Q: The target is a GNAT family N-acetyltransferase from Alteromonadales: MKTISPSVATYNELRKKVGWGNTSPEQAKTALNNSLFHVIAISNEEVIGMARVIGDGAMFFYIQDLVVDPSFQRKGVGGMLMQKIESYLVKSALPGVTIGLLSAKGKENFYQRYGYNVRDGSLLGLGMCKFIE

The starting binder is an antibody Fv: VH: QVQLVESGGGVVQPGRSLRLSCAASGFTFSKESLHWVRQAPGKGLEWVAVIVRNPSNKYSVDSVKGRFTISRDNSKNTLFLQMNSLRAEDTAVYYCAKDLDPISADYDMDVWGQGTTVTVSS VL: QSVLTQPPSVSAAPGQKVTISCSGSSSKAEFYPFSWYQQLPGTAPKLLIYDDDKRPSGIPDRFSGSKSGTSTTLGITGLQTGDEADYYCGTTDTATFSQVFGGGTKLTVL

Computed backbone of the complex, before any changes:
């Protein structure tokens, strides 16, 4: 594990492998440069997974782009990436901070193991998103 | 100048308690992650505990869980280790140390105190 | 990965190169960054290398770190008598938020 940004090319390749949307090189560069924290997993000099944290560094943090190359899935790489993210957040976040994410379908239990709550609308409202086309 | 100074070591009987202190200067204490590391006579380093900038986030080696408590007082720039139910195997020099980067995902202890000696014997 | 193995001792002559190895017991050690600490006789430890190969300010470049698989190596070139010390590797177990040190290696400069 390295706590560095992937290259723009690597970022786009991993996103493509998991079926995520189009990202121009310029948009990817801006996104990576504006992240608070990066982690990548490397095997045999190849980047096989990544994750990042975005936010203001003070009150709101957001976990994004937790991705593992399909060829390396089910080997614990996703858990190791998440553990690095959690270690960063444990060291960085003060009381009163909100840490958010939008889980991929079927991955909610993965994040719940790290203490993330599903917002079901009973006490707090549902998560909301909008896709710009 | 960044400095850490431990105190509170001594000779105690098994089952007794000691409280170690580490006075810090030369950096913004409240932002840093801080560690206790011990070294038994003639032995290697053993990490004991860490406390990060949120004082509720603290972790320790299994052998001291339930007996030792790390804490901090940011108003006095002081780190503490409360050691209860001391055993002969707790005999060591105890160092406090500061992490290089308080927002890194890893522990890299770049500033160390000189240590304080704890001897547990009957 | 809860165990880091180092040789108990190494020796070399002044001006020579020496390497000190450190290996993790778990295959996951390939993914963990390592640090190296120097402890001169009667003194507190000092950080030499972090994140596998980075030197903090004030550490001369004759100290180097490298990693291959689950094994990491501290290299010391231009060996000096003042380099006689104990050397410890370390890594962070982020699953438990704990630190692990190797057993240490005593370097003798002959």
């Amino acid at each position: 594990m390295k706590t560095i940004s992937p290259s723009v090319a690597t970022y786009n390749e991993l996103r493509k492998k998991v079926g995520w949307g189009n990202t121009s090189p310029e948009q990817a560069k801006t996104a990576l440069n504006n992240s608070l924290f990066h982690v990548i997993a490397i095997s045999n000099e190849e980047v096989i997974g990544m994750a990042r944290v975005i936010g203001d560094g003070a009150m709101f943090f957001y976990i994004q782009d937790l991705v593992v190359d399909p060829s390396f899935q089910r080997k614990g790489v996703g858990g190791m990436l998440m553990q690095k993210i959690e270690s960063y957040l444990v060291k960085s976040a003060l009381p009163g901070v909100t840490i958010g994410l939008l889980s991929a379908k079927g991955k909610e239990n993965f994040y719940q193991r790290y203490g993330y709550n599903v917002r079901d609308g009973s006490l707090l409202g549902l998560g909301m998103c909008k896709f710009i086309e | 100048q960044v400095q850490l100074v431990e105190s509170g070591g001594g000779v105690v009987q098994p089952g007794r308690s000691l409280r170690l202190s580490c006075a810090a200067s030369g950096f913004t204490f409240s932002k840093e992650s801080l560690h206790w590391v011990r070294q038994a006579p003639g032995k290697g380093l053993e990490w004991v505990a860490v406390i990060v900038r949120n004082p509720s986030n603290k972790y320790s080696v299994d052998s001291v869980k339930g007996r030792f408590t790390i804490s901090r007082d940011n108003s006095k720039n002081t780190l503490f280790l409360q050691m209860n139910s001391l055993r002969a195997e707790d005999t060591a020099v105890y160092y406090c140390a500061k992490d290089l980067d308080p927002i890194s995902a890893d522990y890299d202890m770049d500033v160390w105190g000189q240590g304080t000696t704890v001897t547990v014997s009957s | 990965q809860s165990v880091l193995t180092q040789p108990p001792s190494v020796s070399a002559a002044p001006g020579q190169k020496v390497t000190i190895s450190c290996s993790g017991s778990s295959s996951k050690a390939e993914f963990y960054p390592f640090s190296w600490y120097q402890q001169l006789p009667g003194t507190a430890p000092k950080l030499l290398i972090y994140d596998d190969d980075k030197r903090p300010s004030g550490i001369p470049d004759r100290f180097s770190g490298s990693k291959s698989g689950t094994s990491t190596t501290l290299g010391i070139t231009g060996l000096q008598t003042g380099d006689e010390a104990d050397y410890y590797c370390g890594t962070t177990d982020t699953a438990t938020f704990s630190q692990v040190f190797g057993g240490g290696t005593k370097l003798t400069v002959l």

How does it sit?

A: The structures and binding effects described here are predicted, not measured. Numbering runs sequentially along each chain; binder residues carry HC or LC for heavy or light chain, and unprefixed residues are the target's.

The Fv covers a helical stretch from M80 to S92. HC D99 forms a salt bridge with K91, and HC D106 with K84. HC A105 rests against F37, K84 and Y88, while CDR-H2 meets V90 and the loop beyond. At the target's N-terminus, LC F31 pairs backbones with M1, and LC D52 forms a salt bridge with K2.

Q: LC P33 only grazes M1 and K84. Would LC P33S strengthen binding?

A: Yes, it is predicted to, and this mutant becomes the parent for the next change. Serine makes equally little contact, but LC F31 gains packing against A41. Replacing the rigid proline may let CDR-L1 settle differently.

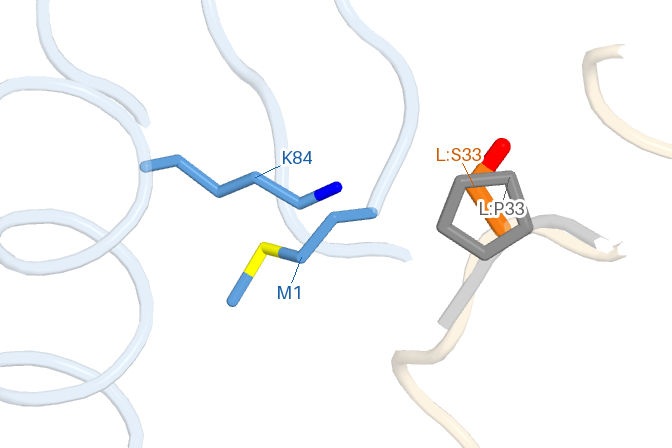
LC P33S is shown with the old side chain in gray, the new one in orange, and target M1 and K84 in blue. Each close-up shows one of several predicted models, with close polar atoms joined by dashes; the text goes by what most predictions agree on, which may be fewer bonds.

Q: HC V52 lies against V90 and K91, while HC I103 skims Y88 and S92. Would HC V52F/I103T make binding worse or better?

A: Worse, by prediction, so the parent stays. Phenylalanine keeps valine's partners and threonine meets Y88, but HC Y59 loses V90. The added ring may crowd that tyrosine, though neither change is tested alone.

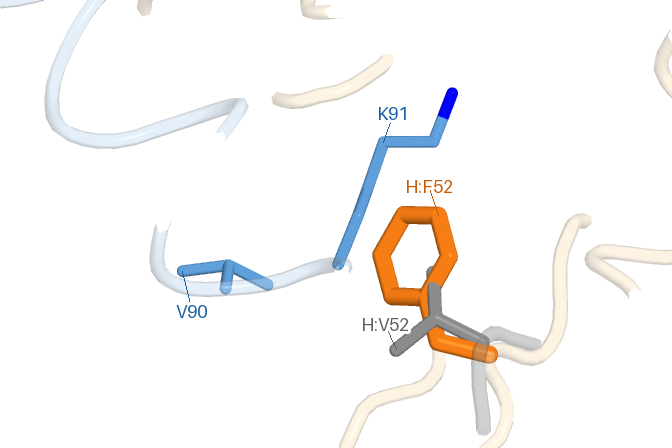
HC V52F is shown with target V90 and K91.

Q: In the parent, HC R53 hydrogen-bonds to the K91 backbone and touches K91 and L94. LC T94 contacts Q83, K84 and S87. Is HC R53F/LC T94D tighter or looser?

A: Looser in the model. Aspartate gains a salt bridge to K84 and a hydrogen bond to S87, but phenylalanine keeps only L94. HC V52 and HC N57 lose packing against V90, and HC A105 loses its bond to S87. These losses seem to outweigh the gains.

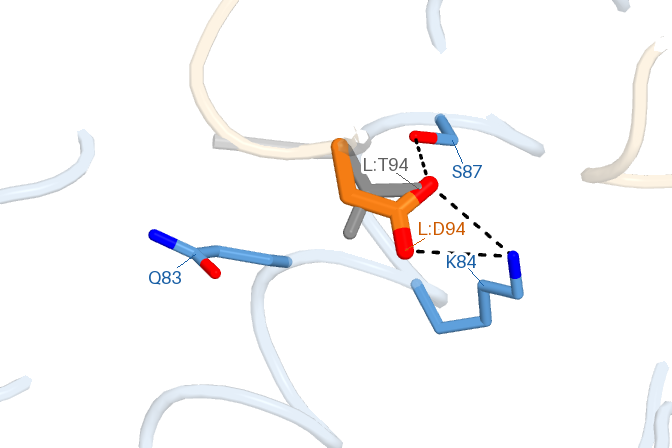
LC T94D is shown with target Q83, K84 and S87.

Q: LC D52 pairs with K2. What would you anticipate from LC D52N?

A: A decline in predicted binding. Asparagine hardly reaches M1 or K2, and LC D51 loses its backbone hydrogen bond to K2. A new salt bridge from LC D53 to K2 does not compensate. Since the size barely changes, the charge at LC position 52 probably matters.

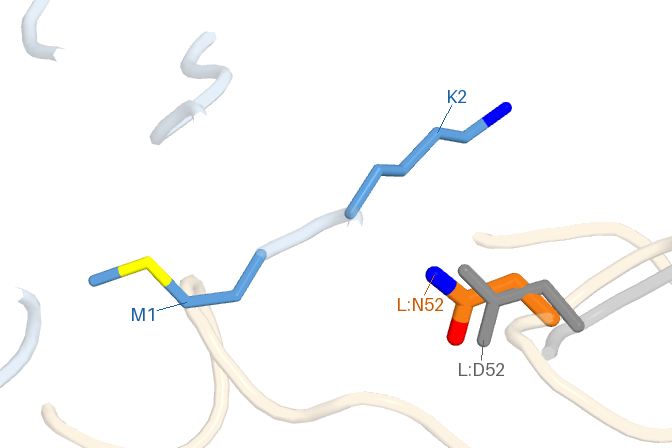
LC D52N is shown with target M1 and K2.

Q: HC S104 hydrogen-bonds to K91. HC A105 touches F37, K84 and Y88, with a backbone bond to S87. Would HC S104G/A105V strengthen binding?

A: No, it is expected to weaken instead. Glycine keeps only the backbone bond to K91. Valine touches F37, S87 and Y88 without the hydrogen bond, and HC R53 and HC D106 lose their bonds to K91. Extra bulk, a floppier loop or the missing hydroxyl could each contribute.

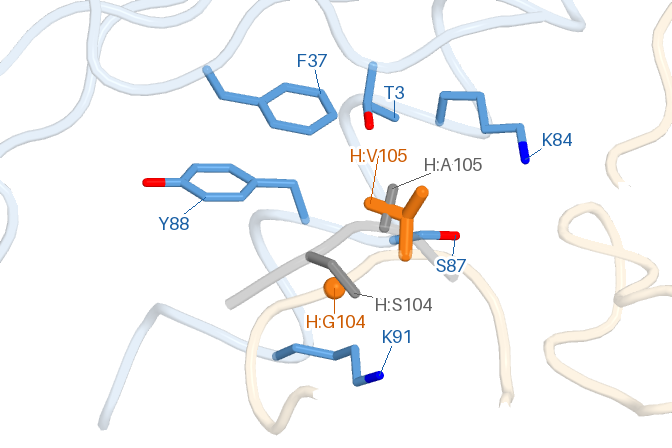
HC S104G/A105V is shown with target F37, K84, S87, Y88 and K91.

Q: HC S104 holds K91, and LC F97 covers E86, S87 and V90. Would HC S104Y/LC F97K be worse or better?

A: The prediction is worse. Tyrosine retains just the backbone bond to K91, and lysine scarcely reaches E86 and V90. Hydrogen bonds elsewhere are both gained and lost. Giving up aromatic packing on the helix is one plausible cost.

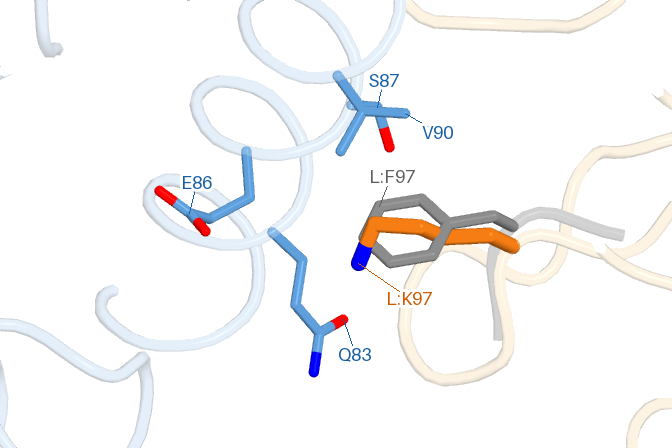
LC F97K is shown with target Q83, E86, S87 and V90.

Q: HC R53 contacts K91 and L94. Is HC R53Q tighter or looser than the parent?

A: Looser, as computed. Glutamine preserves the bond to the K91 backbone and the L94 contact, but stops packing against K91. Arginine's reach or charge appears to add something beyond that hydrogen bond.

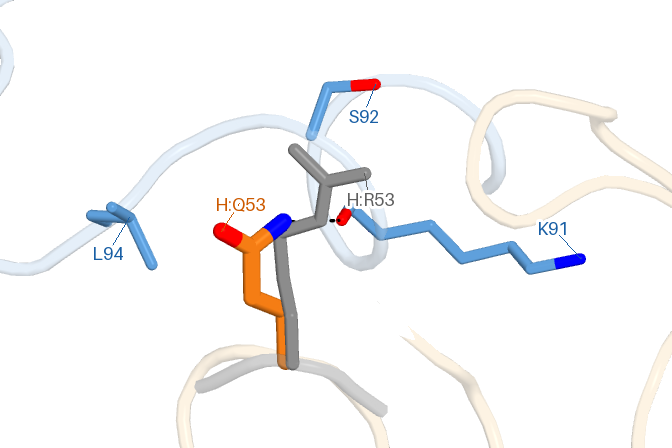
HC R53Q is shown with target K91, S92 and L94.

Q: HC Y107 just brushes K91. What would you expect from HC Y107E?

A: A modelled decline. Glutamate does form a salt bridge with K91, but HC A105 loses its S87 bond and light-chain contacts shift. K91 already has HC D99 as a partner, so another acid may not repay the cost of shedding water.

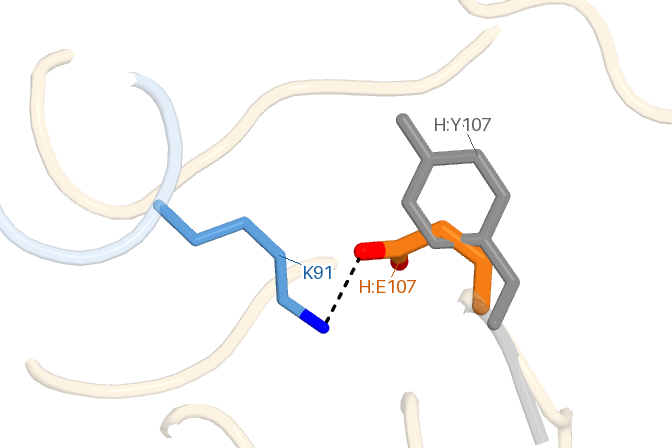
HC Y107E is shown with target K91.

Q: LC Y32 grazes M1, and LC D52 has its salt bridge to K2. Would LC Y32N/D52R bind more strongly?

A: No, predicted binding weakens. Asparagine stays marginal to M1, while arginine puts a positive charge beside K2. LC D51 loses its bond to K2, and LC E30 loses S43. Repulsion is a likely cause, consistent with the earlier cost of neutralizing this aspartate.

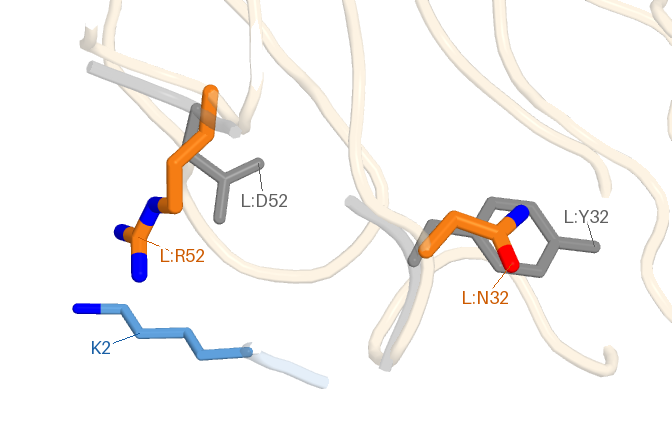
LC Y32N/D52R is shown with target K2.

Q: HC L34 has no lasting target contact, and HC V52 touches V90 and K91. Would HC L34M/V52A make binding worse or better?

A: Better in the prediction, and both changes enter the parent. Methionine also lacks a lasting contact, and alanine only skims V90 and K91, so the contacts do not explain the gain. Either change might help the loops settle.

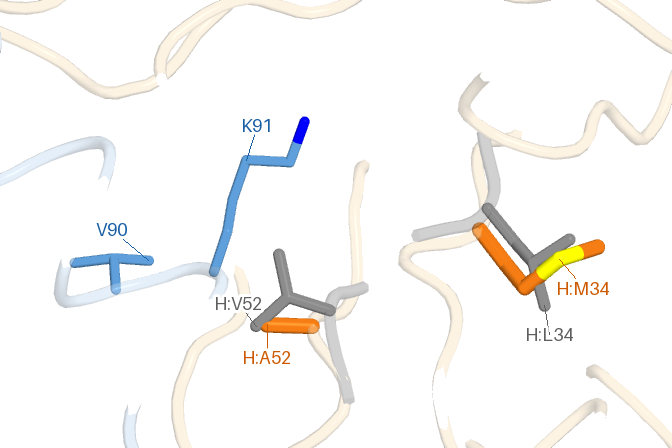
HC L34M/V52A is shown with target V90 and K91.

Q: HC A52 now skims V90 and K91, and HC I103 brushes F37, Y88 and S92. Is HC A52F/I103T tighter or looser?

A: Computed to be looser. Phenylalanine presses against V90 and K91, threonine meets Y88, and HC Y59 again loses V90. That fits crowding by the ring, but threonine accompanies it both times and may share the blame.

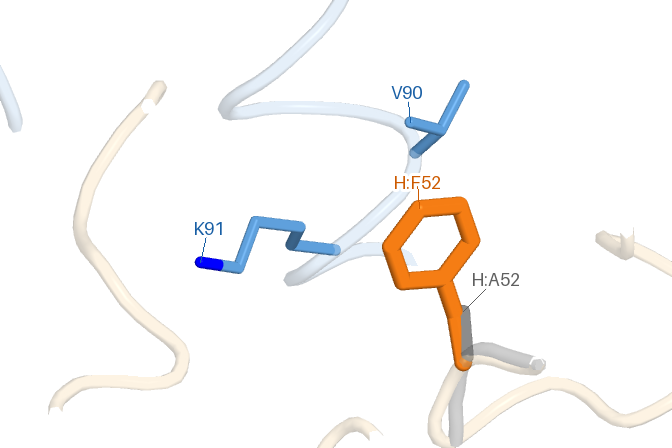
HC A52F is shown with target V90 and K91.

Q: HC A105 sits among F37, K84 and Y88 and bonds to S87, while LC E30 hydrogen-bonds to S43. What would you anticipate from HC A105H/LC E30T?

A: A large predicted decline. The mutant cannot be placed reliably on the target, so its contacts are unknown. Histidine may be too big for alanine's niche, though replacing the glutamate could also matter.

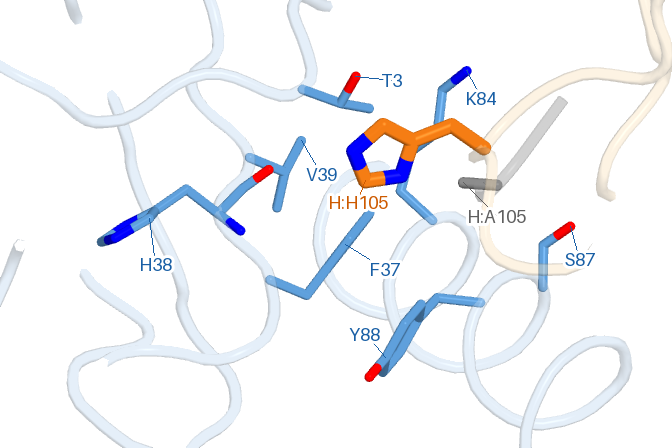
HC A105H, laid onto the parent's pose, is shown with target residues including F37, K84, S87 and Y88.

Q: HC I103 lightly touches F37, Y88 and S92, and LC Q99 has no persistent target contact. Would HC I103N/LC Q99F strengthen binding?

A: Yes, modelled binding strengthens, and this becomes the parent. Asparagine hydrogen-bonds to S92, HC R53 gains a bond to the S92 backbone, and HC Y107 closes against K91. Phenylalanine makes no persistent contact. The new polar pairing is a plausible reason, but an indirect effect of LC Q99F remains possible.

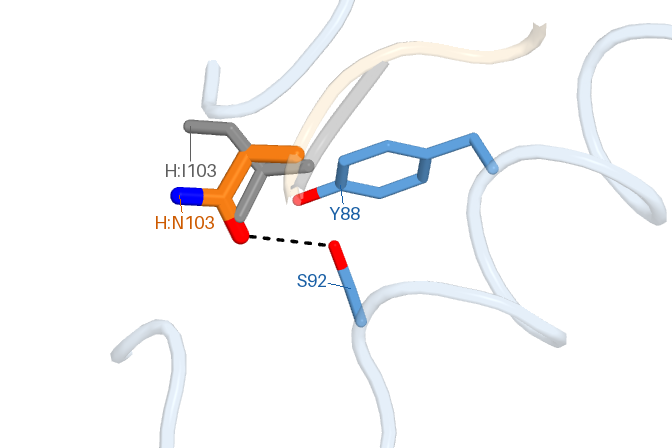
HC I103N is shown with target Y88 and S92.

Q: HC Y59 rests on V90, and HC S104 hydrogen-bonds to K91. Would HC Y59W/S104A be worse or better?

A: Worse, according to the model. Tryptophan still covers V90, but HC N57 loses its packing there, and alanine bonds to K91 only through the backbone. The lost hydroxyl may matter, as with glycine and tyrosine, although each replacement comes with a second change.

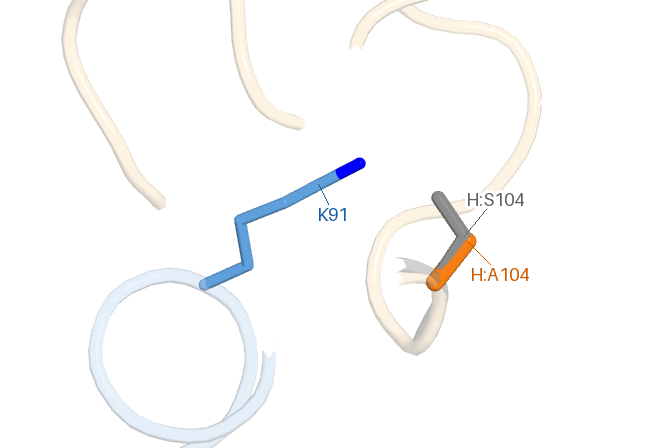
HC S104A is shown with target K91.

Q: Which design comes out best overall?

A: The one carrying HC L34M/V52A/I103N and LC P33S/Q99F. It is predicted to bind far better than the start, with a confidently modelled interface.

Its sequence is: VH: QVQLVESGGGVVQPGRSLRLSCAASGFTFSKESMHWVRQAPGKGLEWVAVIARNPSNKYSVDSVKGRFTISRDNSKNTLFLQMNSLRAEDTAVYYCAKDLDPNSADYDMDVWGQGTTVTVSS VL: QSVLTQPPSVSAAPGQKVTISCSGSSSKAEFYSFSWYQQLPGTAPKLLIYDDDKRPSGIPDRFSGSKSGTSTTLGITGLQTGDEADYYCGTTDTATFSFVFGGGTKLTVL

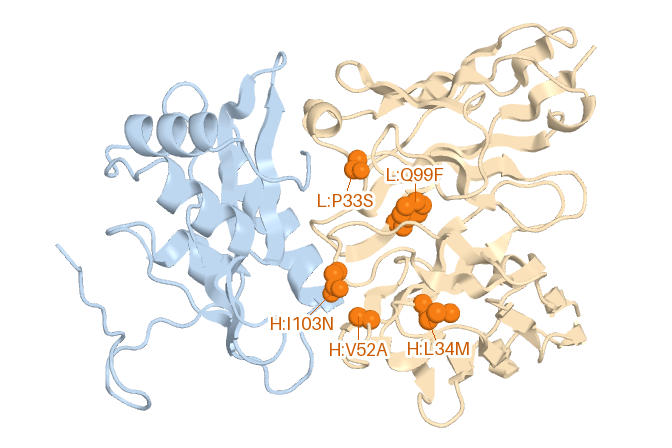
The final complex shows the target in pale blue and the binder in pale orange, with side chains that differ from the start as orange spheres.

Q: What does this target want from a binder?

A: The predictions favor acids facing its lysines: HC D99 for K91, HC D106 for K84 and LC D52 for K2. They favor aromatic cover for V90 from HC Y59 and LC F97, with LC F31 against M1 and a long arginine at HC 53 near S92 and L94. In CDR-H3, they lean toward hydrogen-bonding side chains at HC N103 and HC S104 and a small one at HC A105, though that evidence comes from paired changes.

They disfavor a neutral or positive residue at LC 52 and, less certainly, bulk at HC 52 or HC 105. Extra salt bridges bring no predicted benefit here when existing contacts along the helix are lost.